# Mutating an antibody Fv against an AlpA family regulator

The target is an AlpA family transcriptional regulator from Pseudomonadota: MIEDRYIRIKELAVMLSIGKSTIYRLVQENKFPKQIKLTERTAVWRLSVINAWVTEKENIQTVRNPQL

The starting antibody Fv has the sequence: VH: QVQLQQSGAELMKPGASVKISCKATGYTATIPDLAWVKQRPGHGLEWIGEIVNENGLLNYNEKFKGKATFTADTSSNTAYMQLSSLTSEDSAVYYCARVDSETEAYAYWGQGTTLTVSS VL: DIQMTQTTSSLSASLGDRVTISCRASQDLDGFLNWYQQKPDGTVKLLIYYADDLQSGVPSRFSGSGSGTDYSLTISNLEQEDIATYFCQQDESPPETFGGGTKLEIK

Folding the sequences together gives this model.
Amino acid sequence: MIEDRYIRIKELAVMLSIGKSTIYRLVQENKFPKQIKLTERTAVWRLSVINAWVTEKENIQTVRNPQL
Amino acid sequence: QVQLQQSGAELMKPGASVKISCKATGYTATIPDLAWVKQRPGHGLEWIGEIVNENGLLNYNEKFKGKATFTADTSSNTAYMQLSSLTSEDSAVYYCARVDSETEAYAYWGQGTTLTVSS
Amino acid sequence: DIQMTQTTSSLSASLGDRVTISCRASQDLDGFLNWYQQKPDGTVKLLIYYADDLQSGVPSRFSGSGSGTDYSLTISNLEQEDIATYFCQQDESPPETFGGGTKLEIK
């Protein structure tokens, strides 16, 4: 099990290979998990929340038709 | 108050390797969010890359892949950059710089390490 | 890679003057732009982060402005200690990049 931790915007941008502005735009559009503000200028995400979001996106991007 | 202390000047021959250190001291000194920057006379500042987290996530500028290798010793709060296969183009001042969590900018800079590569 | 351009490589001004140093990015930075001062002895200091936020301990005569691709550093009431080279830097996306610098001299 991966140990949970807080990650800041720079690490998140590197992990996802997207710019910081893209991450904040997606948050604003309700398409990405909202940050936790620890201070006025310090924002973090939980790694577990990010991993769950990535997993959900991978499943949605897969065009699969469940066979009942 | 974080302070970054770099190792001293180096005089090296072409083809050799060198390892530059950056020791973080202070109340909450850690190695994550530490970057390396190159400054050649008349060329401004070039970002070499960064140590992104304590778990070994690194981010190299593609221009410096194969030239620079980052390592760290968390027990001593010391980061290292190794430069391999030295040429005269590697003669420069090298800085380490650390991101401050409140500003997310390089609020702390080392004093610089001068590297001279000559035959 | 995002290219950062400071078209003025050097500039000369008098004590007490107000100067503005420009920085242009090859793409929208959304304010992820910082300003650094490098003194003649090589010492580097953060002045402004996130386009217009003043770093702690930096005199209020320094200010930043701009958005999108165009940013500026303004120094009001120039003092002798402001002799330095000023660099903009983007940290929106890797590789992080710096402008070429603007060397400020005081006559």
């Amino acid at each position: 099990m991966i140990e949970d931790r807080y990650i800041r915007i720079k690490e998140l941008a590197v992990m996802l290979s997207i710019g910081k502005s893209t991450i904040y735009r997606l948050v604003q559009e309700n398409k990405f998990p909202k940050q936790i503000k620890l201070t006025e200028r310090t924002a973090v995400w939980r790694l577990s929340v990010i991993n769950a979001w990535v997993t959900e996106k991978e499943n949605i991007q897969t065009v699969r038709n469940p066979q009942l | 108050q974080v302070q970054l202390q770099q190792s001293g000047a180096e005089l090296m021959k072409p083809g050799a390797s060198v390892k530059i250190s950056c020791k973080a001291t202070g109340y909450t000194a850690t190695i994550p969010d530490l970057a390396w920057v190159k400054q050649r006379p008349g060329h401004g500042l070039e970002w070499i890359g960064e140590i992104v987290n304590e778990n070994g996530l690194l981010n190299y500028n593609e221009k410096f892949k194969g030239k620079a290798t980052f390592t760290a010793d968390t027990s001593s709060n010391t980061a290292y950059m190794q430069l391999s296969s030295l040429t005269s183009e590697d003669s420069a001042v090298y800085y380490c710089a650390r991101v401050d969590s409140e500003t997310e900018a390089y609020a702390y800079w080392g004093q610089g390490t001068t590297l001279t590569v000559s035959s | 890679d995002i290219q950062m351009t400071q078209t003025t490589s050097s500039l000369s001004a008098s004590l007490g003057d107000r100067v503005t140093i420009s920085c242009r990015a090859s793409q929208d930075l959304d304010g992820f732009l910082n300003w650094y001062q490098q003194k003649p002895d090589g010492t580097v200091k953060l002045l402004i982060y996130y386009a217009d936020d003043l770093q702690s301990g930096v005199p209020s005569r320094f200010s930043g402005s701009g958005s999108g691709t165009d940013y500026s550093l303004t120094i009001s009431n120039l003092e002798q200690e402001d002799i330095a080279t000023y660099f903009c830097q983007q940290d929106e996306s890797p590789p992080e990049t710096f402008g070429g610098g603007t060397k400020l001299e005081i006559k």

The site combines helical residues, including Lys10, Glu11, Val14, Lys20 and Ser21, with loop residues such as Arg8 and Arg41. The starting Fv meets its basic side chains with carboxylates and rests CDR-H2 against Val14. Binder residues are labelled VH or VL and numbered sequentially along each chain; unlabelled residues belong to the target. All structures and binding outcomes here are computed rather than measured.

## 1. VH V52F, VL D53Q and VL D91Y

VH Val52 lies against Glu11 and Val14, while VL Asp53 and VL Asp91 form salt bridges with Arg41 and Lys20, respectively. The mutant's predicted hold is looser than that of the starting design, which remains the running best. No reliable binding mode emerges; crowding at VH 52 or the lost charges could be responsible.

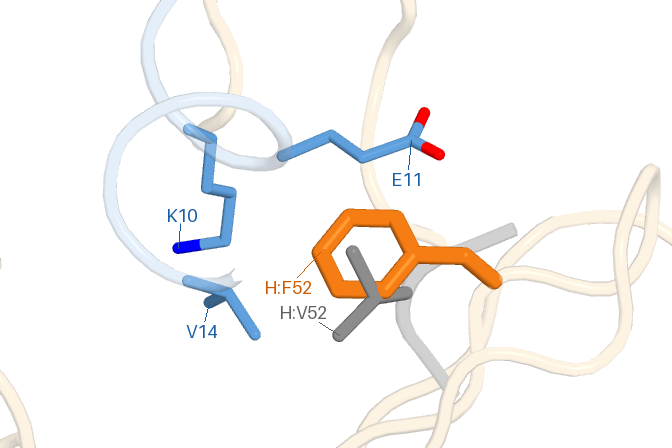
VH V52F beside Lys10, Glu11 and Val14, with the old side chain gray, the new one orange and target residues blue. Each close-up shows one of several predicted models, with close polar atoms joined by dashes; the text counts only contacts that most of the models share.

## 2. VH N53H, VL Y49W and VL E92Y

VH Asn53 hydrogen-bonds to Glu11, framework residue VL Tyr49 touches Arg41, and VL Glu92 hydrogen-bonds to Lys20 and Ser21. Predicted affinity falls sharply, and the mutations are dropped. The complex cannot be placed with confidence, perhaps because larger rings disrupt closely fitted polar contacts.

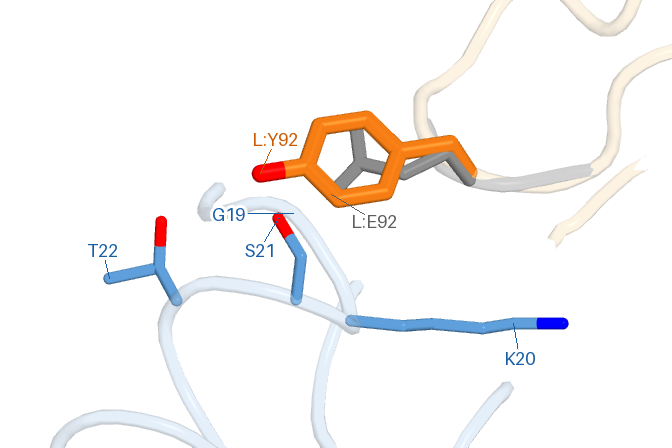
VL E92Y, laid onto the earlier design's pose, with Gly19, Lys20, Ser21 and Thr22.

## 3. VH L57V and VL D53L

VH Leu57 rests on Val14, and VL Asp53 pairs with Arg41. These mutations render the binder less sticky in the prediction and are discarded. No dependable structure results, but valine may be too short for Val14, and leucine offers Arg41 no charge.

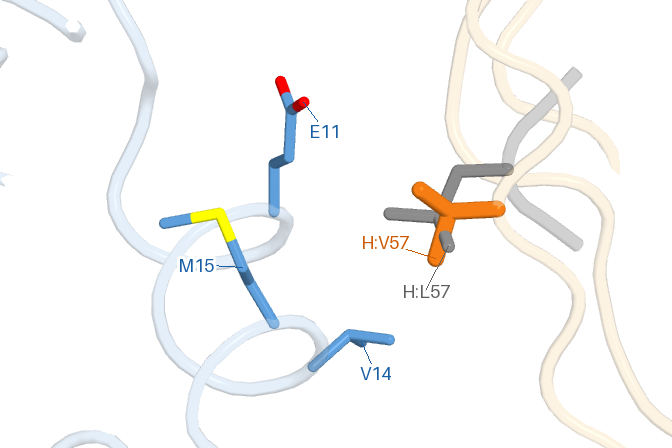
VH L57V with Glu11, Val14 and Met15.

## 4. VH D100S and VL D53Y

VH Asp100 has no persistent contact, whereas VL Asp53 bridges to Arg41. The complex is expected to form about as readily as before, so the running best stands. VL Tyr53 and VL Tyr50 now lie against Arg41, and VH Ser101 exchanges its Arg8 contact for a backbone hydrogen bond to Thr42. Aromatic packing on arginine may compensate for the lost salt bridge.

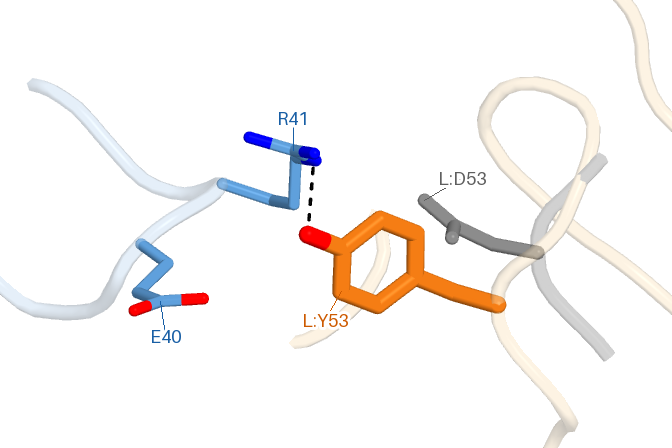
VL D53Y with Glu40 and Arg41.

## 5. VH E102Q, VH E104Q and VL F32W

VH Glu102 grazes Arg41 and Thr42, VH Glu104 bridges to Arg8, and VL Phe32 covers Lys20, Ser21 and Tyr24. The combination is predicted to disfavor binding and is rejected. VH Gln102 loses contact, VH Gln104 only brushes the target, and VL Trp32 sits on Ile9 and Lys20 instead. Both the missing Arg8 salt bridge and the shifted ring plausibly contribute.

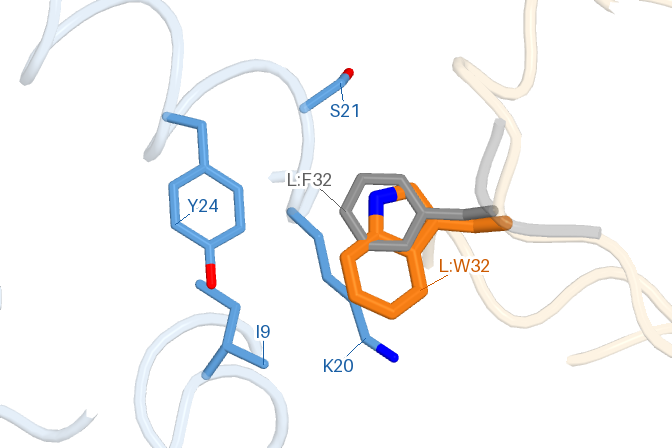
VL F32W with Ile9, Lys20, Ser21 and Tyr24.

## 6. VH N53Y and VH S101K

VH Asn53 hydrogen-bonds to Glu11, and VH Ser101 adjoins Arg8. The modelled hold is looser, leaving the running best unchanged. The mutant's placement is uncertain, although lysine could repel Arg8 and tyrosine could spoil the bond to Glu11.

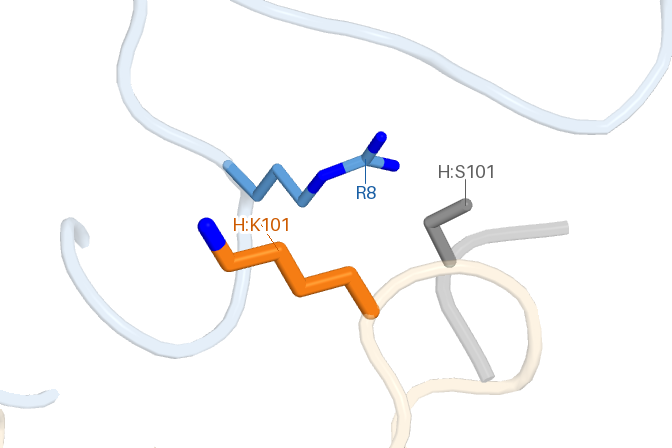
VH S101K with Arg8.

## 7. VH N55F, VL D30S and VL E92D

VH Asn55 grazes Arg5, and VL Asp30 touches Ser21. VL Glu92 lies against Gly19 and Ser21 and hydrogen-bonds to Lys20 and Ser21. Predicted affinity rises, and this mutant becomes the running best.

VH Phe55 settles against Arg5, while VL Ser30 only skims Ser21. VL Asp92 gives up the packing but keeps the hydrogen bonds, and VL Tyr49 leaves Arg41. A shorter carboxylate may make the same bonds with less flexibility to lose, though this mutant cannot separate the contributions.

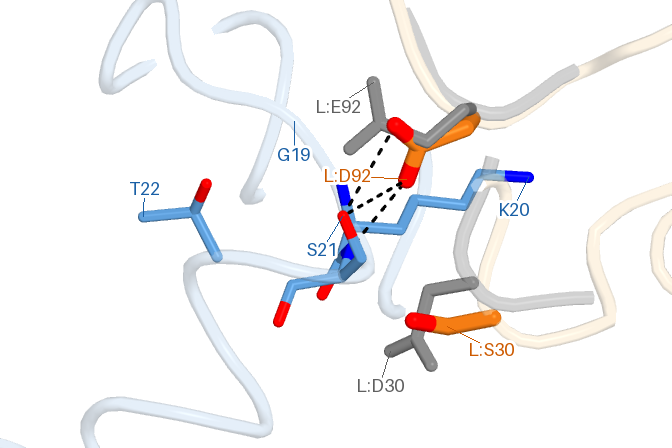
VL E92D and VL D30S with Gly19, Lys20, Ser21 and Thr22.

## 8. VH V52Y, VH V99A and VL F32Y

VH Val52 contacts Glu11 and Val14, VH Val99 touches Lys10, and VL Phe32 covers Lys20, Ser21 and Tyr24. The binder is predicted to become far less sticky, and none of the mutations is kept. No convincing complex appears. As in the first mutant, a ring at VH 52 may be too bulky, but the other changes remain suspects.

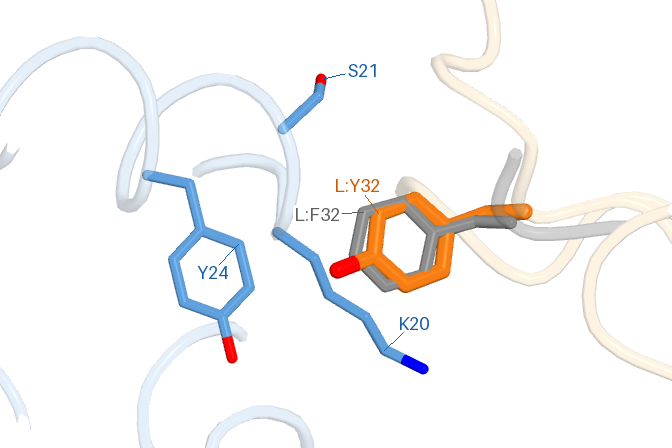
VL F32Y with Lys20, Ser21 and Tyr24.

## 9. VH V99E, VL S30N and VL Y50A

VH Val99 touches Lys10, VL Ser30 skims Ser21, and VL Tyr50 lies against Arg41. The complex is expected to form about as readily, so the mutant is set aside. VH Glu99 gains a salt bridge to Lys10 and VL Asn30 meets Ser21, but VL Ala50 leaves Arg41 and VL Asp91 loses its bridge to Lys20. Gains and losses may cancel.

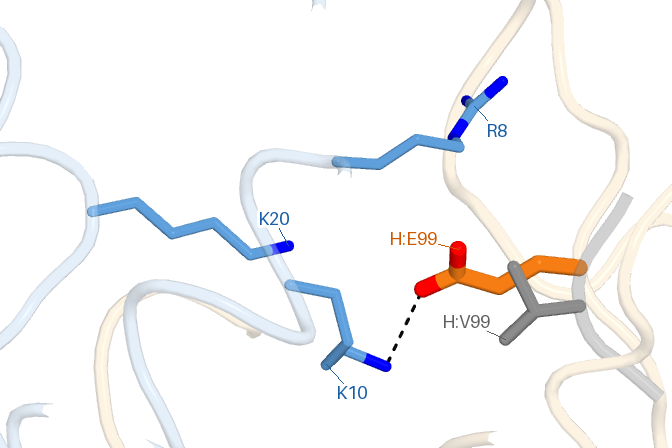
VH V99E with Arg8, Lys10 and Lys20.

## 10. VH V52I, VH F55N and VH S101E

VH Val52 contacts Glu11 and Val14, VH Phe55 rests on Arg5, and VH Ser101 now only brushes Arg8 and Thr42. The set is roughly neutral for predicted binding and is not adopted. VH Ile52 keeps valine's contacts, VH Asn55 releases Arg5, and VH Glu101 bridges to Arg8. VH 52 apparently tolerates a slightly larger aliphatic group.

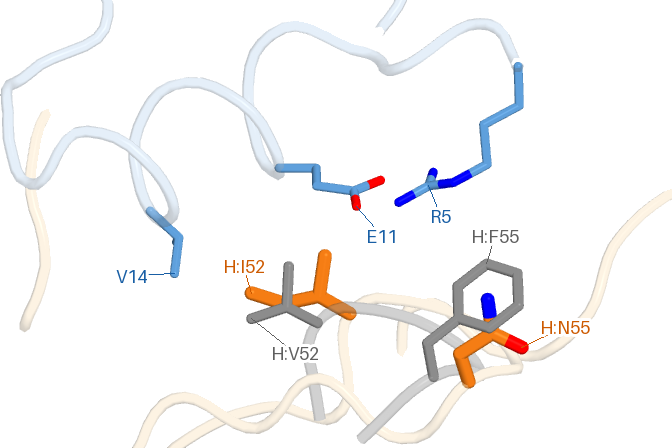
VH V52I and VH F55N with Arg5, Glu11 and Val14.

## 11. VH V52I and VH S101E

The same positions, one against Glu11 and Val14 and the other near Arg8 and Thr42, change with VH Phe55 retained. The predicted hold is neither appreciably firmer nor looser, and the running best stays. VH Ile52 behaves as before, but VH Glu101 only grazes the target, so its salt bridge seems unreliable. This mutant and the previous one differ only at VH 55, suggesting that phenylalanine there adds little in this background.

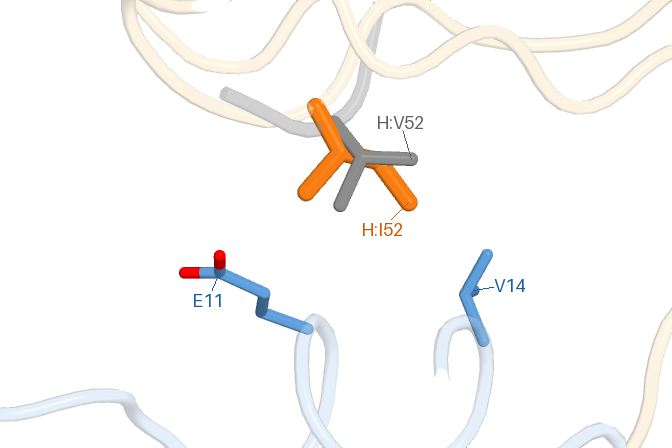
VH V52I with Glu11 and Val14.

## 12. VH E50K, VH V52Y and VH Y106E

VH Glu50 forms a salt bridge with Lys10, VH Tyr106 hydrogen-bonds to the same lysine, and VH Val52 contacts Glu11 and Val14. Computed affinity drops steeply, and the mutant is discarded. With no trustworthy structure, the likely causes are repulsion between VH Lys50 and Lys10 and, again, a ring at VH 52.

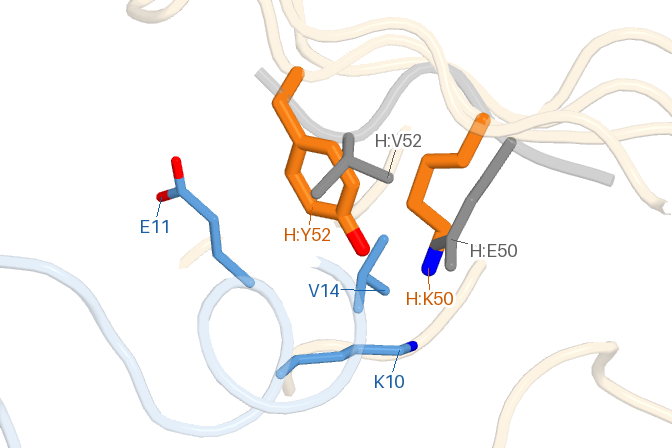
VH V52Y and VH E50K with Lys10, Glu11 and Val14.

## 13. VH E54Y, VH F55S and VL D92E

VH Glu54 has no lasting contact, VH Phe55 rests on Arg5, and VL Asp92 hydrogen-bonds to Lys20 and Ser21. The mutant is predicted to be less sticky and is not retained. Neither new VH residue engages the target, while VL Glu92 keeps the hydrogen bonds and regains packing on Gly19 and Ser21. Since VH Phe55 appeared dispensable earlier, these contacts explain the decline poorly. The result fits a preference for aspartate at VL 92 without isolating it.

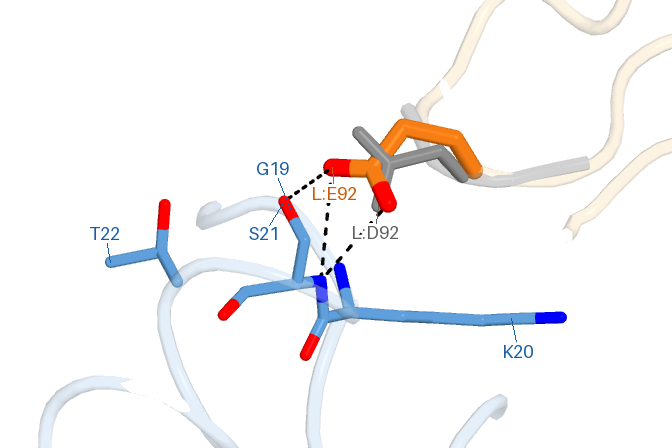
VL D92E with Gly19, Lys20, Ser21 and Thr22.

## 14. VH L57F and VL P95I

VH Leu57 rests on Val14, and VL Pro95 makes no steady contact. The complex is expected to form much more readily, making this mutant the running best.

VH Phe57 spreads across Glu11, Val14 and Met15. VL Ile95 stays off the target, but neighboring VL Pro94 now touches Val14 and Ser17 and makes a backbone hydrogen bond to Lys10, while VH Val99 leaves Lys10. The ring probably buries more nonpolar surface, and replacing proline may let CDR-L3 settle closer. Neither mutation can be credited alone.

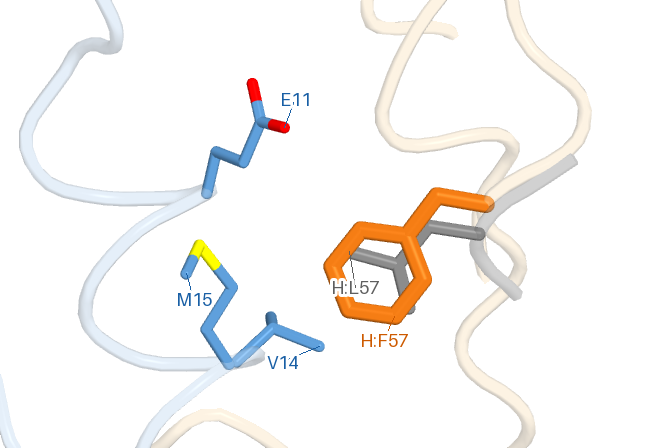
VH L57F with Glu11, Val14 and Met15.

## 15. VH F55Y and VL S30Y

VH Phe55 lies against Arg5, and VL Ser30 skims Ser21. The pair is about neutral for predicted binding and is not carried forward. VH Tyr55 preserves the Arg5 contact, and VL Tyr30 rests on Ser21. Both positions seem to accept tyrosine without benefiting from it.

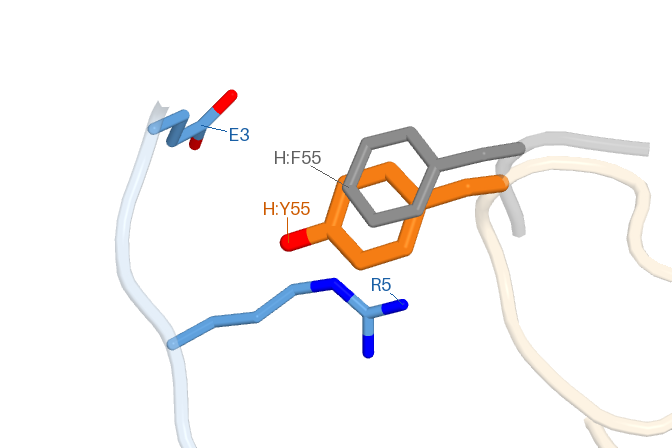
VH F55Y with Glu3 and Arg5.

## What the predictions favor

The best design overall is mutant 14, carrying VH N55F and L57F with VL D30S, E92D and P95I. Its interface is modelled confidently, and its predicted binding far exceeds that of the start.

Final sequence: VH: QVQLQQSGAELMKPGASVKISCKATGYTATIPDLAWVKQRPGHGLEWIGEIVNEFGFLNYNEKFKGKATFTADTSSNTAYMQLSSLTSEDSAVYYCARVDSETEAYAYWGQGTTLTVSS VL: DIQMTQTTSSLSASLGDRVTISCRASQDLSGFLNWYQQKPDGTVKLLIYYADDLQSGVPSRFSGSGSGTDYSLTISNLEQEDIATYFCQQDDSPIETFGGGTKLEIK

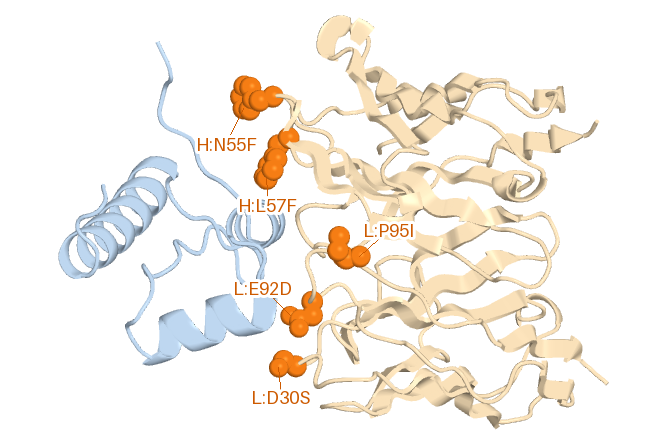
The final complex, with the target pale blue, the binder pale orange and side chains that differ from the start as orange spheres.

The predictions favor carboxylates facing the target's basic residues: VH Glu50 and VL Glu96 at Lys10, VH Glu104 at Arg8, and VL Asp91 at Lys20. Arg41 pairs with VL Asp53 but appears to accept tyrosine too. Glu11 and the Lys20–Ser21 segment suit compact hydrogen-bonding partners, VH Asn53 and VL Asp92, with VL Phe32 covering Lys20, Ser21 and Tyr24.

Around Val14 and Met15, the favored arrangement is valine or isoleucine at VH 52, phenylalanine at VH 57, and VL Pro94 close to the target, with isoleucine following it. Although these mutations were tested only in combination, the predictions argue against rings at VH 52 or 53, positive charge beside Lys10 or Arg8, and neutralizing the carboxylates that meet Arg8 and Lys20.